# Redesigning a minibinder against UreE

The target is the bacterial urease accessory protein UreE.

Target sequence: MLLTRYDPPDQITDGPYRPSDSLSLRFDQRCKSRFAAVTTTQQSKVTVVLPRGLVLRNGGRLSNKDGDCLEVLAAHETLYRVTAKNPHDLLRATYHLGNRHVRLEVKPNFLQLEPDPVLLEMLHQLGGVEVKTVEAIFEPETGAYGGGHHHGHDETYSEDYAAAQAVFHYHHG

Starting binder sequence: QLRNEIEREFARLLADEDLFDRFVADLYADFRRDHPGFDESFEEFRRVIRRLAEEFLRAARAAQ

Folding the sequences together gives this model.
């Protein structure tokens, strides 16, 4: 089965086709334009070929001209969840994290990001935040911090990351 | 519970430019103290902090 069309969840209309199965995909898989996958219920092999630059969202649909239709489900992933007790500490952590190429999900009162021991050490050194490892879906903002041109992207982030890496290896090495 | 308090605080900061400026100034001073190589201008830092606060507030309102 070859799937060549993507409809985001907010653009799905009452059409003649309903999803017959789903694909459970991590975020890095949902960023690919060409990939093979296995359906969740029937365990059927499929190939997805899409225009570049699409990010497949939870609840979106993949289809083809033959009437095949699958639902995209965001898989649960191991993530760091960062919380703070006040706006100052939350914004401080977000600014440091937002100055990088790392994918960051902004929630009402916490952040989620992919695990990285060096970033964990940086967050501990900042103080004022708690970091928990969670299993959750991951839907980071595209272009808000990681895809756009710099502010805070650059040497400051690189220096923070390098400093955290040195501390991490000292304490865990 | 903490969610409502943080949303309220972000809304308060964004509604009062003098309060916002004092908040950003304190945060900027912390960044410069903690990171001697930090070279962002105050105006650029302020603009980024405003955008971040707006994102948290938008996320909180969408979740209700």
């Amino acid at each position: 089965m070859l799937l060549t069309r993507y409809d985001p969840p907010d653009q799905i209309t009452d059409g003649p086709y309903r999803p017959s199965d789903s694909l459970s995909l991590r975020f890095d898989q949902r960023c690919k334009s060409r990939f093979a996958a296995v359906t969740t219920t029937q365990q059927s092999k499929v190939t997805v070929v899409l225009p570049r630059g699409l990010v497949l969202r939870n609840g979106g649909r993949l289809s083809n001209k033959d009437g095949d239709c699958l639902e995209v489900l965001a898989a649960h992933e191991t993530l760091y969840r960062v919380t703070a007790k006040n706006p100052h500490d939350l914004l401080r952590a977000t600014y440091h994290l937002g100055n990088r190429h790392v994918r960051l999900e902004v929630k009402p009162n916490f952040l989620q990001l992919e695990p990285d021991p060096v970033l964990l050490e940086m967050l501990h050194q900042l103080g004022g935040v708690e970091v928990k490892t969670v299993e959750a879906i991951f839907e980071p903002e595209t272009g808000a911090y990681g895809g756009g041109h710099h502010h805070g992207h650059d040497e400051t982030y690189s220096e923070d990351y390098a400093a955290a890496q040195a501390v991490f290896h000292y304490h865990h090495g | 519970q903490l969610r409502n308090e943080i949303e309220r605080e972000f809304a308060r900061l964004l509604a009062d430019e003098d309060l916002f400026d004092r908040f950003v100034a304190d945060l900027y001073a912390d960044f410069r103290r903690d990171h001697p190589g930090f070279d962002e201008s105050f105006e650029e830092f302020r603009r980024v902090i405003r955008r971040l606060a707006e994102e948290f507030l938008r996320a909180a309102r969408a979740a209700q």

Every structure and binding outcome here is a computed prediction, not a measurement.

## 1. Leucine 52 to tyrosine

The starting design is our template, and its Leu52, in helix 3, rests against target Thr94 and Tyr95. Would you expect changing leucine 52 to tyrosine to loosen the binder's hold?

Yes, the predicted hold loosens greatly, and no reliable bound arrangement emerges. A larger ring tipped with a hydroxyl probably fits poorly against this target helix.

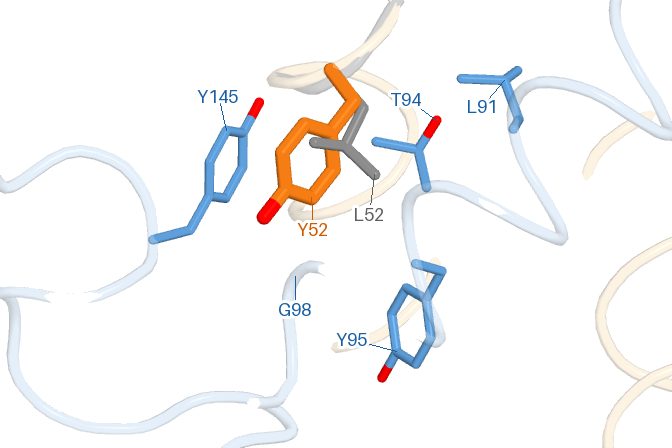
Leucine 52 to tyrosine is overlaid on the template's pose, with the old side chain gray, the new one orange, and target residues including Thr94 and Tyr95 blue. Dashes in these pictures mark polar contacts in a single prediction; the text goes by what most predictions agree on, which may be fewer bonds.

## 2. Phenylalanine 31 to tyrosine, glutamate 55 to aspartate

Binder Phe31, in helix 2, touches target Arg92, Tyr95 and His96. Binder Glu55, in helix 3, meets target Val106 near the similarly charged Glu141. Should we expect tyrosine at 31 and aspartate at 55 to boost binding?

No, expect a steep decline, with no dependable placement of the binder. The added hydroxyl may be hard to bury, and aspartate keeps the negative charge on a shorter arm, but we cannot separate their effects.

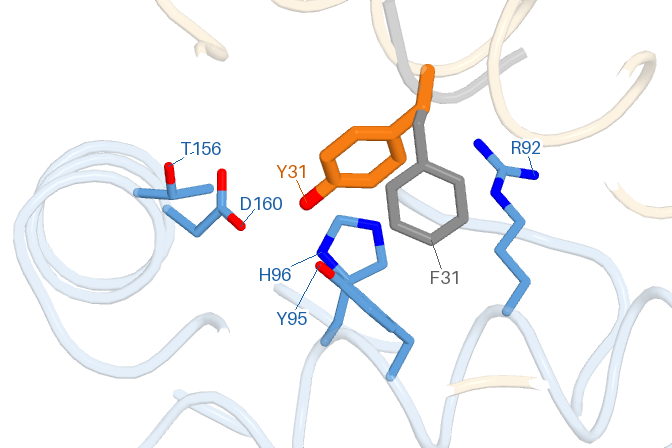
Phenylalanine 31 to tyrosine is overlaid on the template's pose beside target Arg92, Tyr95 and His96.

## 3. Glutamate 40 to proline, glutamate 55 to leucine

Binder Glu40 lies in a loop and only grazes target Tyr95, while binder Glu55 sits by target Val106 and Glu141. I would like your view: do proline at 40 and leucine at 55 make the binder stick better?

Yes, predicted binding improves greatly, and this candidate becomes the template. Pro40 still only grazes the target, but Leu55 lies against target Val106, Tyr157, Asp160 and Tyr161. Binder Val48, Arg51 and Leu52 also gain target Phe168, Ala163 and Ala164, respectively. Plausibly, leucine removes a charge repulsion and offers a nonpolar surface to the target's C-terminal helix, while proline stiffens the loop.

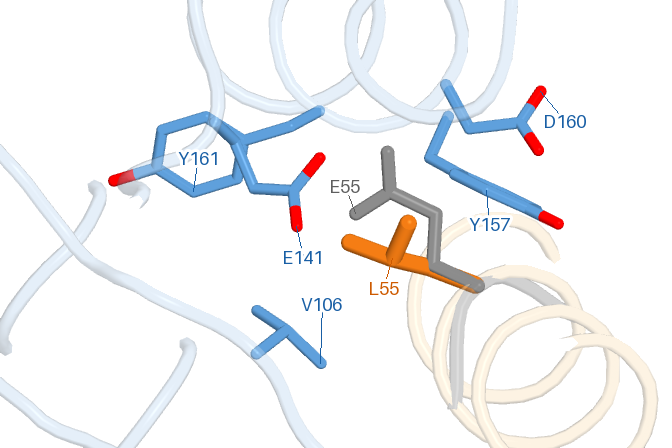
Glutamate 55 to leucine appears among target Val106, Glu141, Tyr157, Asp160 and Tyr161, with the old binder laid onto the new pose.

## 4. Phenylalanine 45 to tyrosine, leucine 55 to threonine

In binder helix 3, Phe45 leans on target Tyr95, and Leu55 spans target Val106 and the C-terminal helix. Before we order tyrosine at 45 and threonine at 55, tell me: do they hurt binding?

Yes, predicted binding suffers badly, and no convincing complex forms. Both substitutions bring a hydroxyl into nonpolar packing, so either could be responsible.

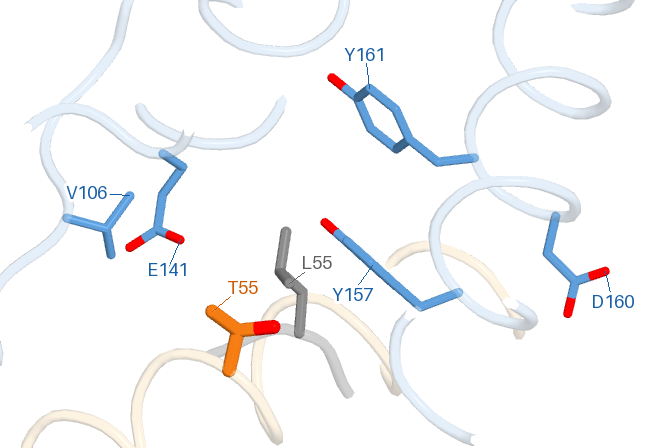
Leucine 55 to threonine is shown with target Val106, Glu141, Tyr157, Asp160 and Tyr161.

## 5. Arginine 3 to tryptophan, phenylalanine 56 to methionine

Binder Arg3, in helix 1, touches target Pro108 and Asn109. Binder Phe56, in helix 3, nestles among target Leu90, Leu91, Thr94, Val106 and Leu111. Would tryptophan at 3 and methionine at 56 loosen the grip?

Yes, the modelled grip is far weaker. Trp3 keeps the same partners, but Met56 loses target Thr94 and Leu111. Elsewhere, binder Ile49 gains target Tyr95, while binder Ala62 leaves target Tyr157. An underfilled pocket is a reasonable suspect, though this pair cannot establish that.

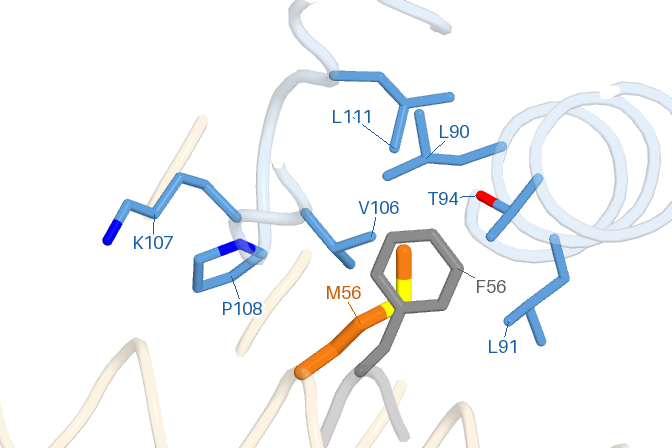
Phenylalanine 56 to methionine is shown among target Leu90, Leu91, Thr94, Val106 and Leu111.

## 6. Proline 40 to glutamate

The binder's loop residue Pro40 hardly reaches target Tyr95. Should we expect a boost from returning proline 40 to glutamate?

No, expect a decline. Glu40 only brushes target Tyr95, Val167 and His171, and binder Leu55 loses target Asp160. Proline therefore seems to contribute in its own right, perhaps by shaping the loop that leads into helix 3.

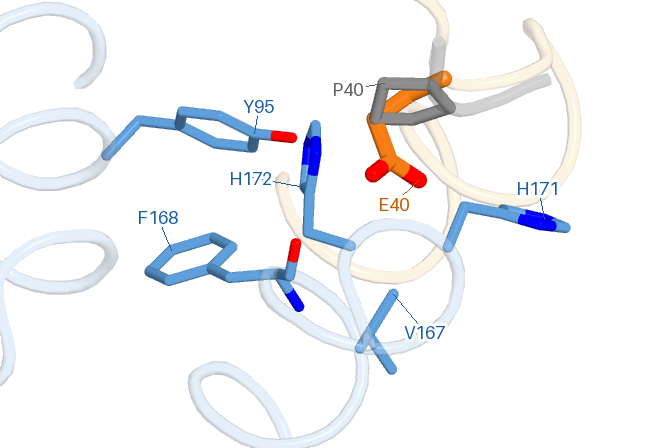
Proline 40 to glutamate appears near target Tyr95, Val167 and His171.

## 7. Valine 48 to phenylalanine, leucine 55 to threonine

Binder Val48, in helix 3, touches target Tyr95, Val167 and Phe168, while binder Leu55 meets target Val106, Tyr157, Asp160 and Tyr161. What is your view: do phenylalanine at 48 and threonine at 55 improve sticking?

No, computed binding is far worse, and the binder's position becomes uncertain. The ring may crowd its neighbours, but Thr55 also appears in candidate 4 and might explain both losses.

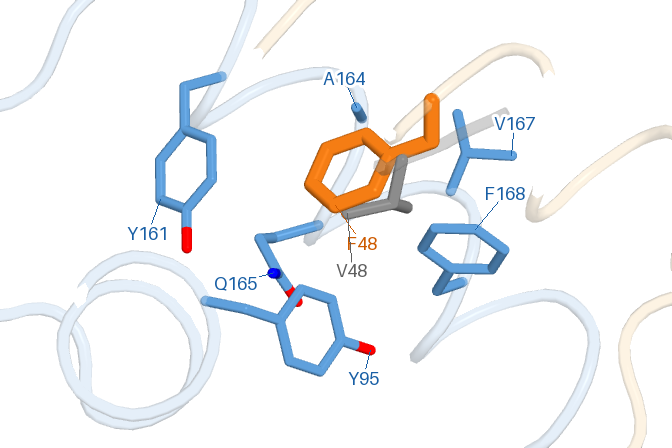
Valine 48 to phenylalanine is shown beside target Tyr95, Ala164, Val167 and Phe168.

## 8. Leucine 55 to glutamate

Now consider binder Leu55 alone, between target Val106 and the helix carrying Asp160. Before leucine 55 to glutamate goes on the order sheet, does it hurt?

Yes, predicted binding suffers severely, leaving no trustworthy arrangement. Target Glu141 and Asp160 probably repel the carboxylate, although the starting design does dock with it. This reversal costs more than undoing Pro40, suggesting that leucine supplies more of candidate 3's gain.

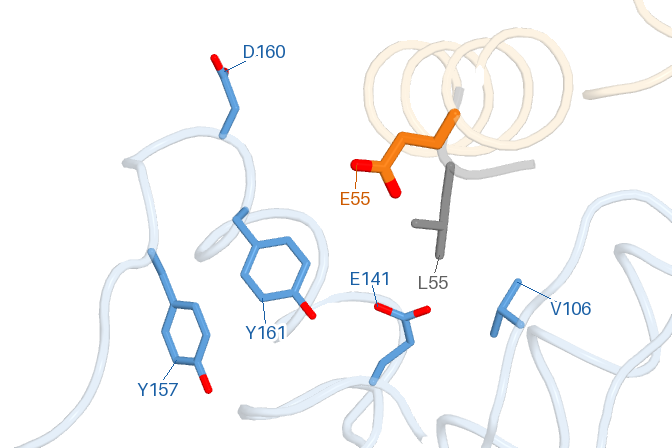
Leucine 55 to glutamate is shown with target Val106, Glu141, Tyr157 and Asp160.

## 9. Phenylalanine 31 to asparagine, leucine 55 to isoleucine

Binder Phe31 covers target Arg92, Tyr95 and His96, and binder Leu55 reaches target Val106, Tyr157, Asp160 and Tyr161. Would you expect asparagine at 31 and isoleucine at 55 to loosen the hold?

Yes, the predicted hold weakens sharply. Asn31 merely skims target His96, and Ile55 retains only target Val106 and Tyr157. Binder Phe23, Arg51 and Leu52 shed contacts too. Losing the ring and moving a branch nearer the backbone may each spoil the packing.

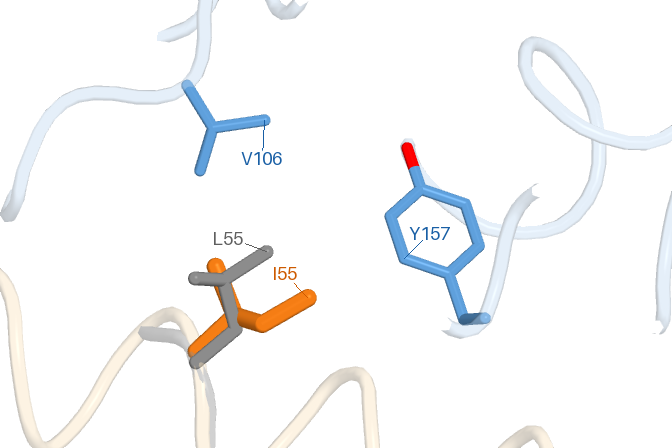
Leucine 55 to isoleucine appears beside target Val106 and Tyr157, with the old binder laid onto the new pose.

## 10. Arginine 3 to leucine

Binder Arg3 lies along the target loop at Pro108 and Asn109. Should changing arginine 3 to leucine boost binding?

No, a decline is predicted. Leu3 keeps target Pro108 but misses Asn109. Binder Phe56 gains target Pro108, while binder Arg51 loses target Ala163. A long side chain with a polar tip may suit this edge better.

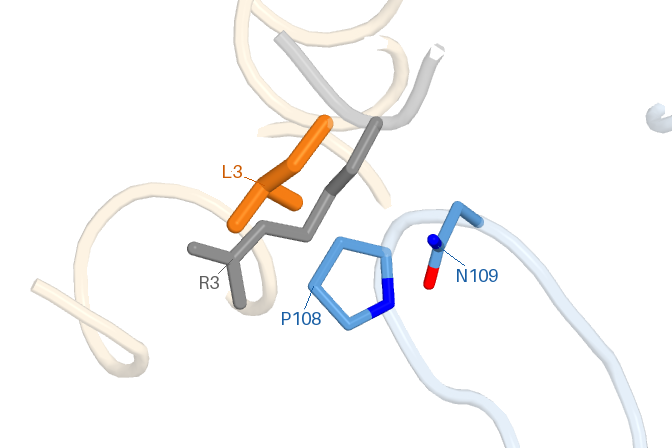
Arginine 3 to leucine is shown beside target Pro108 and Asn109.

## 11. Arginine 3 to serine, leucine 55 to glutamate

Binder Arg3 touches target Pro108 and Asn109, and binder Leu55 links target Val106 to the C-terminal helix. Help me judge: does the binder stick better with serine at 3 and glutamate at 55?

No, modelled binding is much worse, without a credible docking. Glu55 alone causes a large loss in candidate 8, so we learn little about serine.

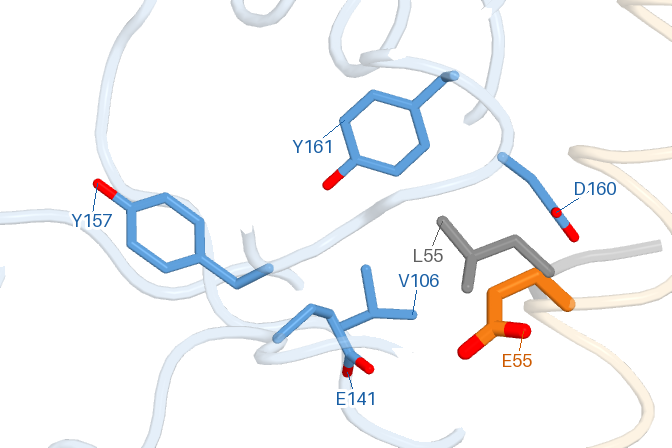
Leucine 55 to glutamate appears among target Val106, Glu141, Asp160 and Tyr161.

## 12. Leucine 52 to lysine

In this template, binder Leu52 is tucked among target Leu91, Thr94, Tyr95 and Ala164. Before I order leucine 52 to lysine, will it hurt binding?

Yes, predicted binding falls steeply, and the binder finds no definite seat. The likely cost is stripping water from a charged amine to enter a largely nonpolar site.

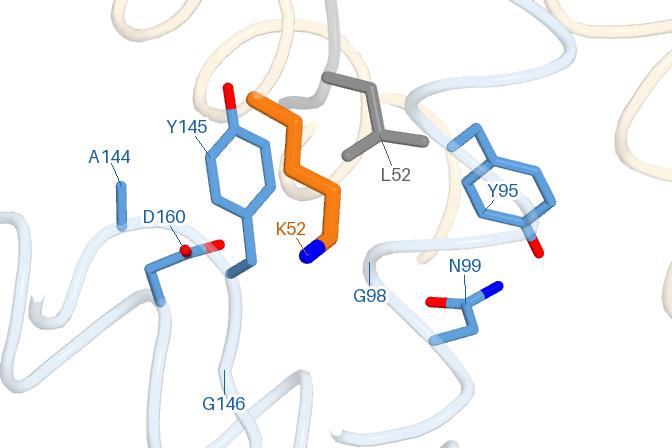
Leucine 52 to lysine is shown with target residues including Tyr95, Asn99, Tyr145 and Asp160.

## 13. Phenylalanine 38 to tryptophan, alanine 63 to glutamate

Binder Phe38, in the loop, rests on target Tyr95, and binder Ala63, near the end of helix 3, scarcely meets target Pro108. Would tryptophan at 38 and glutamate at 63 loosen the hold?

Yes, the computed hold is far looser. Yet Trp38 keeps target Tyr95, and Glu63 now presses against target Pro108. The contacts do not explain this loss.

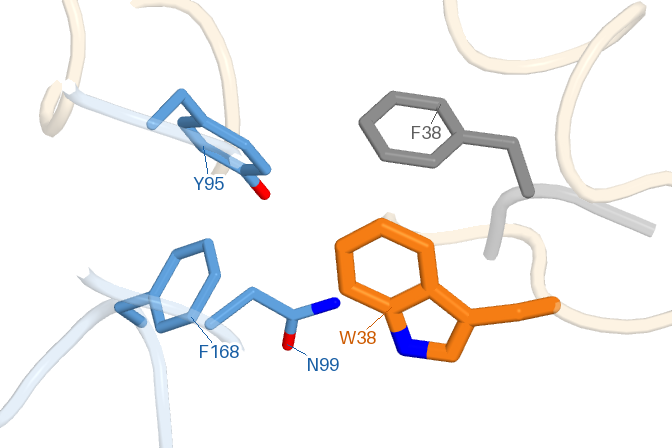
Phenylalanine 38 to tryptophan appears beside target Tyr95, Asn99 and Phe168.

## 14. Leucine 52 to glutamate

Return to binder Leu52, surrounded by target Leu91, Thr94, Tyr95 and Ala164. Should we expect a boost from changing leucine 52 to glutamate?

No, expect a large drop, with no well-defined complex. Both charges and the bulkier tyrosine fare poorly here, which suggests a site suited to a medium-sized nonpolar side chain.

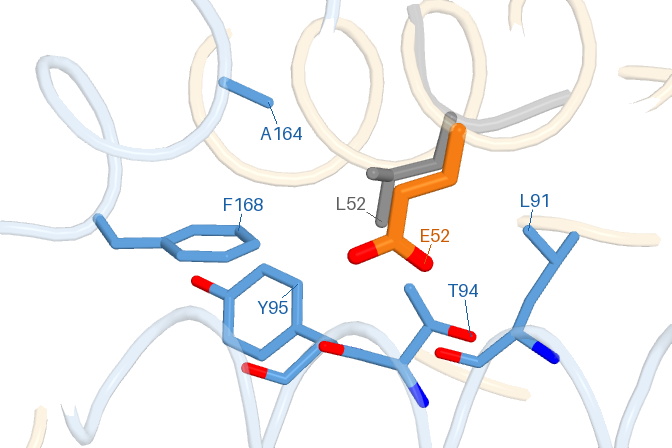
Leucine 52 to glutamate is overlaid on the template's pose among target Leu91, Thr94, Tyr95 and Ala164.

## 15. Isoleucine 49 to threonine

Binder Ile49, in helix 3, makes only glancing contact with target Leu91 and Tyr95. What do you think: does isoleucine 49 to threonine make it stick better?

No, predicted binding is far worse, even though Thr49 hydrogen-bonds to target Tyr95. Contacts along the target's C-terminal helix shift: some form, but binder Val48, Leu55 and Ala62 lose target Phe168, Tyr161 and Tyr157, respectively. The hydrogen bonding apparently cannot repay the disturbed packing against those rings.

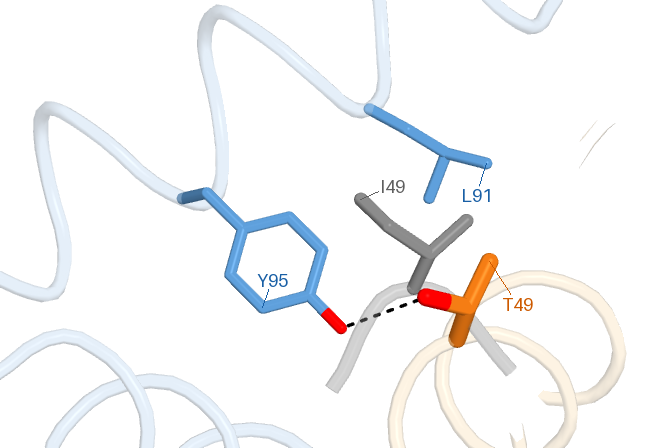
Isoleucine 49 to threonine is shown beside target Leu91 and Tyr95.

## 16. Phenylalanine 56 to methionine

Binder Phe56 occupies the pocket of target Leu90, Leu91, Thr94, Val106 and Leu111. Before we order phenylalanine 56 to methionine by itself, does it hurt?

Yes, modelled binding suffers greatly. Met56 loses target Leu111 while keeping the other partners, so a flexible chain seems a poor replacement for the broad ring. This substitution could account for candidate 5's loss by itself.

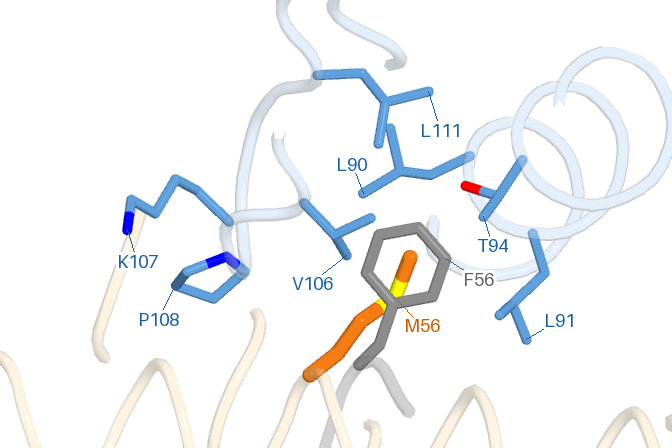
Phenylalanine 56 to methionine appears among target Leu90, Leu91, Thr94, Val106 and Leu111.

## 17. Valine 48 to tryptophan, phenylalanine 56 to histidine

Binder Val48 fits against target Tyr95, Val167 and Phe168, while binder Phe56 fills that leucine-lined pocket. Would you expect tryptophan at 48 and histidine at 56 to loosen the grip?

Yes, the predicted grip weakens drastically, and no reliable placement remains. Tryptophan may be too bulky, and histidine too small and polar, but their shares are unknown.

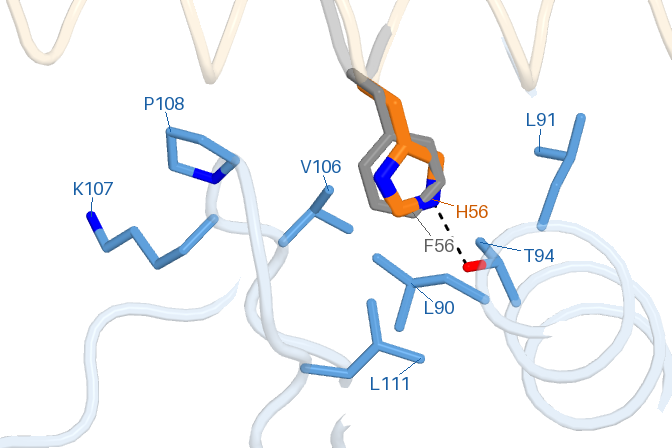
Phenylalanine 56 to histidine is shown with target Leu90, Leu91, Val106 and Leu111.

## 18. Isoleucine 6 to phenylalanine

Binder Ile6, in helix 1, only just reaches target Ala84, Leu90, Pro108 and Asn109. Should we expect isoleucine 6 to phenylalanine to boost binding?

Yes, a boost is predicted, and this candidate becomes the template. Phe6 settles against target Lys85, Asn86, Pro87, Leu90 and Asn109, although binder Arg3 gives up that last contact. The ring probably fills space between two target loops that isoleucine leaves open.

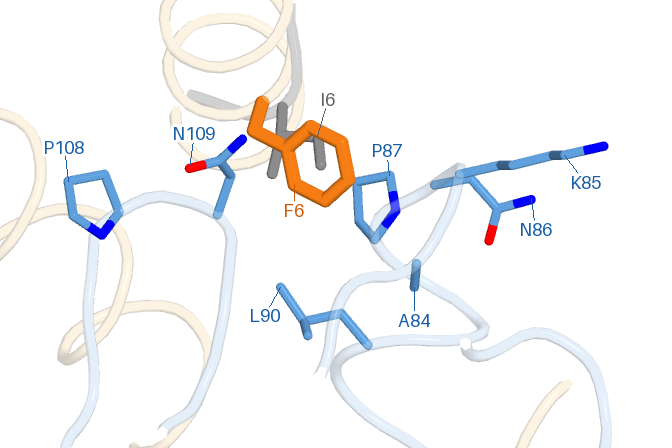
Isoleucine 6 to phenylalanine appears among target Lys85, Asn86, Pro87, Leu90 and Asn109.

## What UreE wants from a binder

The best design carries isoleucine 6 to phenylalanine, glutamate 40 to proline and glutamate 55 to leucine, and is predicted to bind far better than the start.

Final binder sequence: QLRNEFEREFARLLADEDLFDRFVADLYADFRRDHPGFDPSFEEFRRVIRRLAELFLRAARAAQ

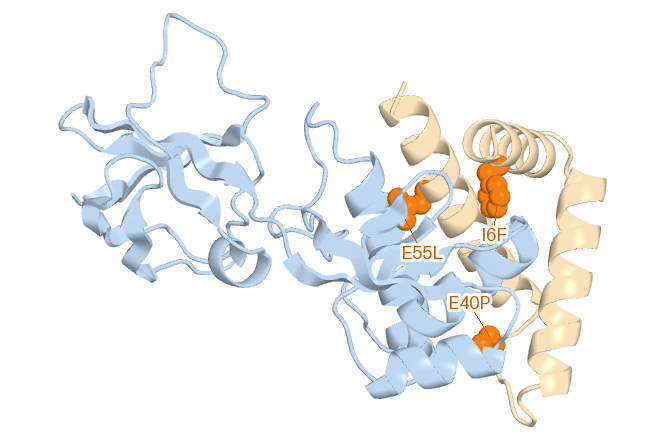
The final complex shows the target in pale blue and the binder in pale orange, with the side chains that differ from the start as orange spheres.

The predictions favor a nonpolar core on binder helix 3: Phe56 in the target pocket around Leu90 and Leu111, Leu52 against target Thr94 and Tyr95, and Leu55 between target Val106 and the C-terminal helix. They also favor keeping binder Ile49. Binder Phe31, Phe38, Phe45 and Val48 surround target Tyr95 and seem worth preserving, though each changes only in paired substitutions.

At the margins, the predictions favor an aromatic ring at binder position 6, proline at 40, and arginine over leucine at 3. Polar contacts, not varied here, complete the modelled rim: binder Asp30 and Glu44 hydrogen-bond to target His88 and His171, and binder Asp34 and Arg58 form salt bridges with target Arg92 and Asp160.

They disfavor charge or tyrosine at binder position 52, an acid at 55, methionine at 56, and trading nonpolar packing for hydrogen bonding at 49. Extra bulk is predicted to pay at position 6, where the original side chain falls short of several neighbours, but shows no such benefit in the already packed core.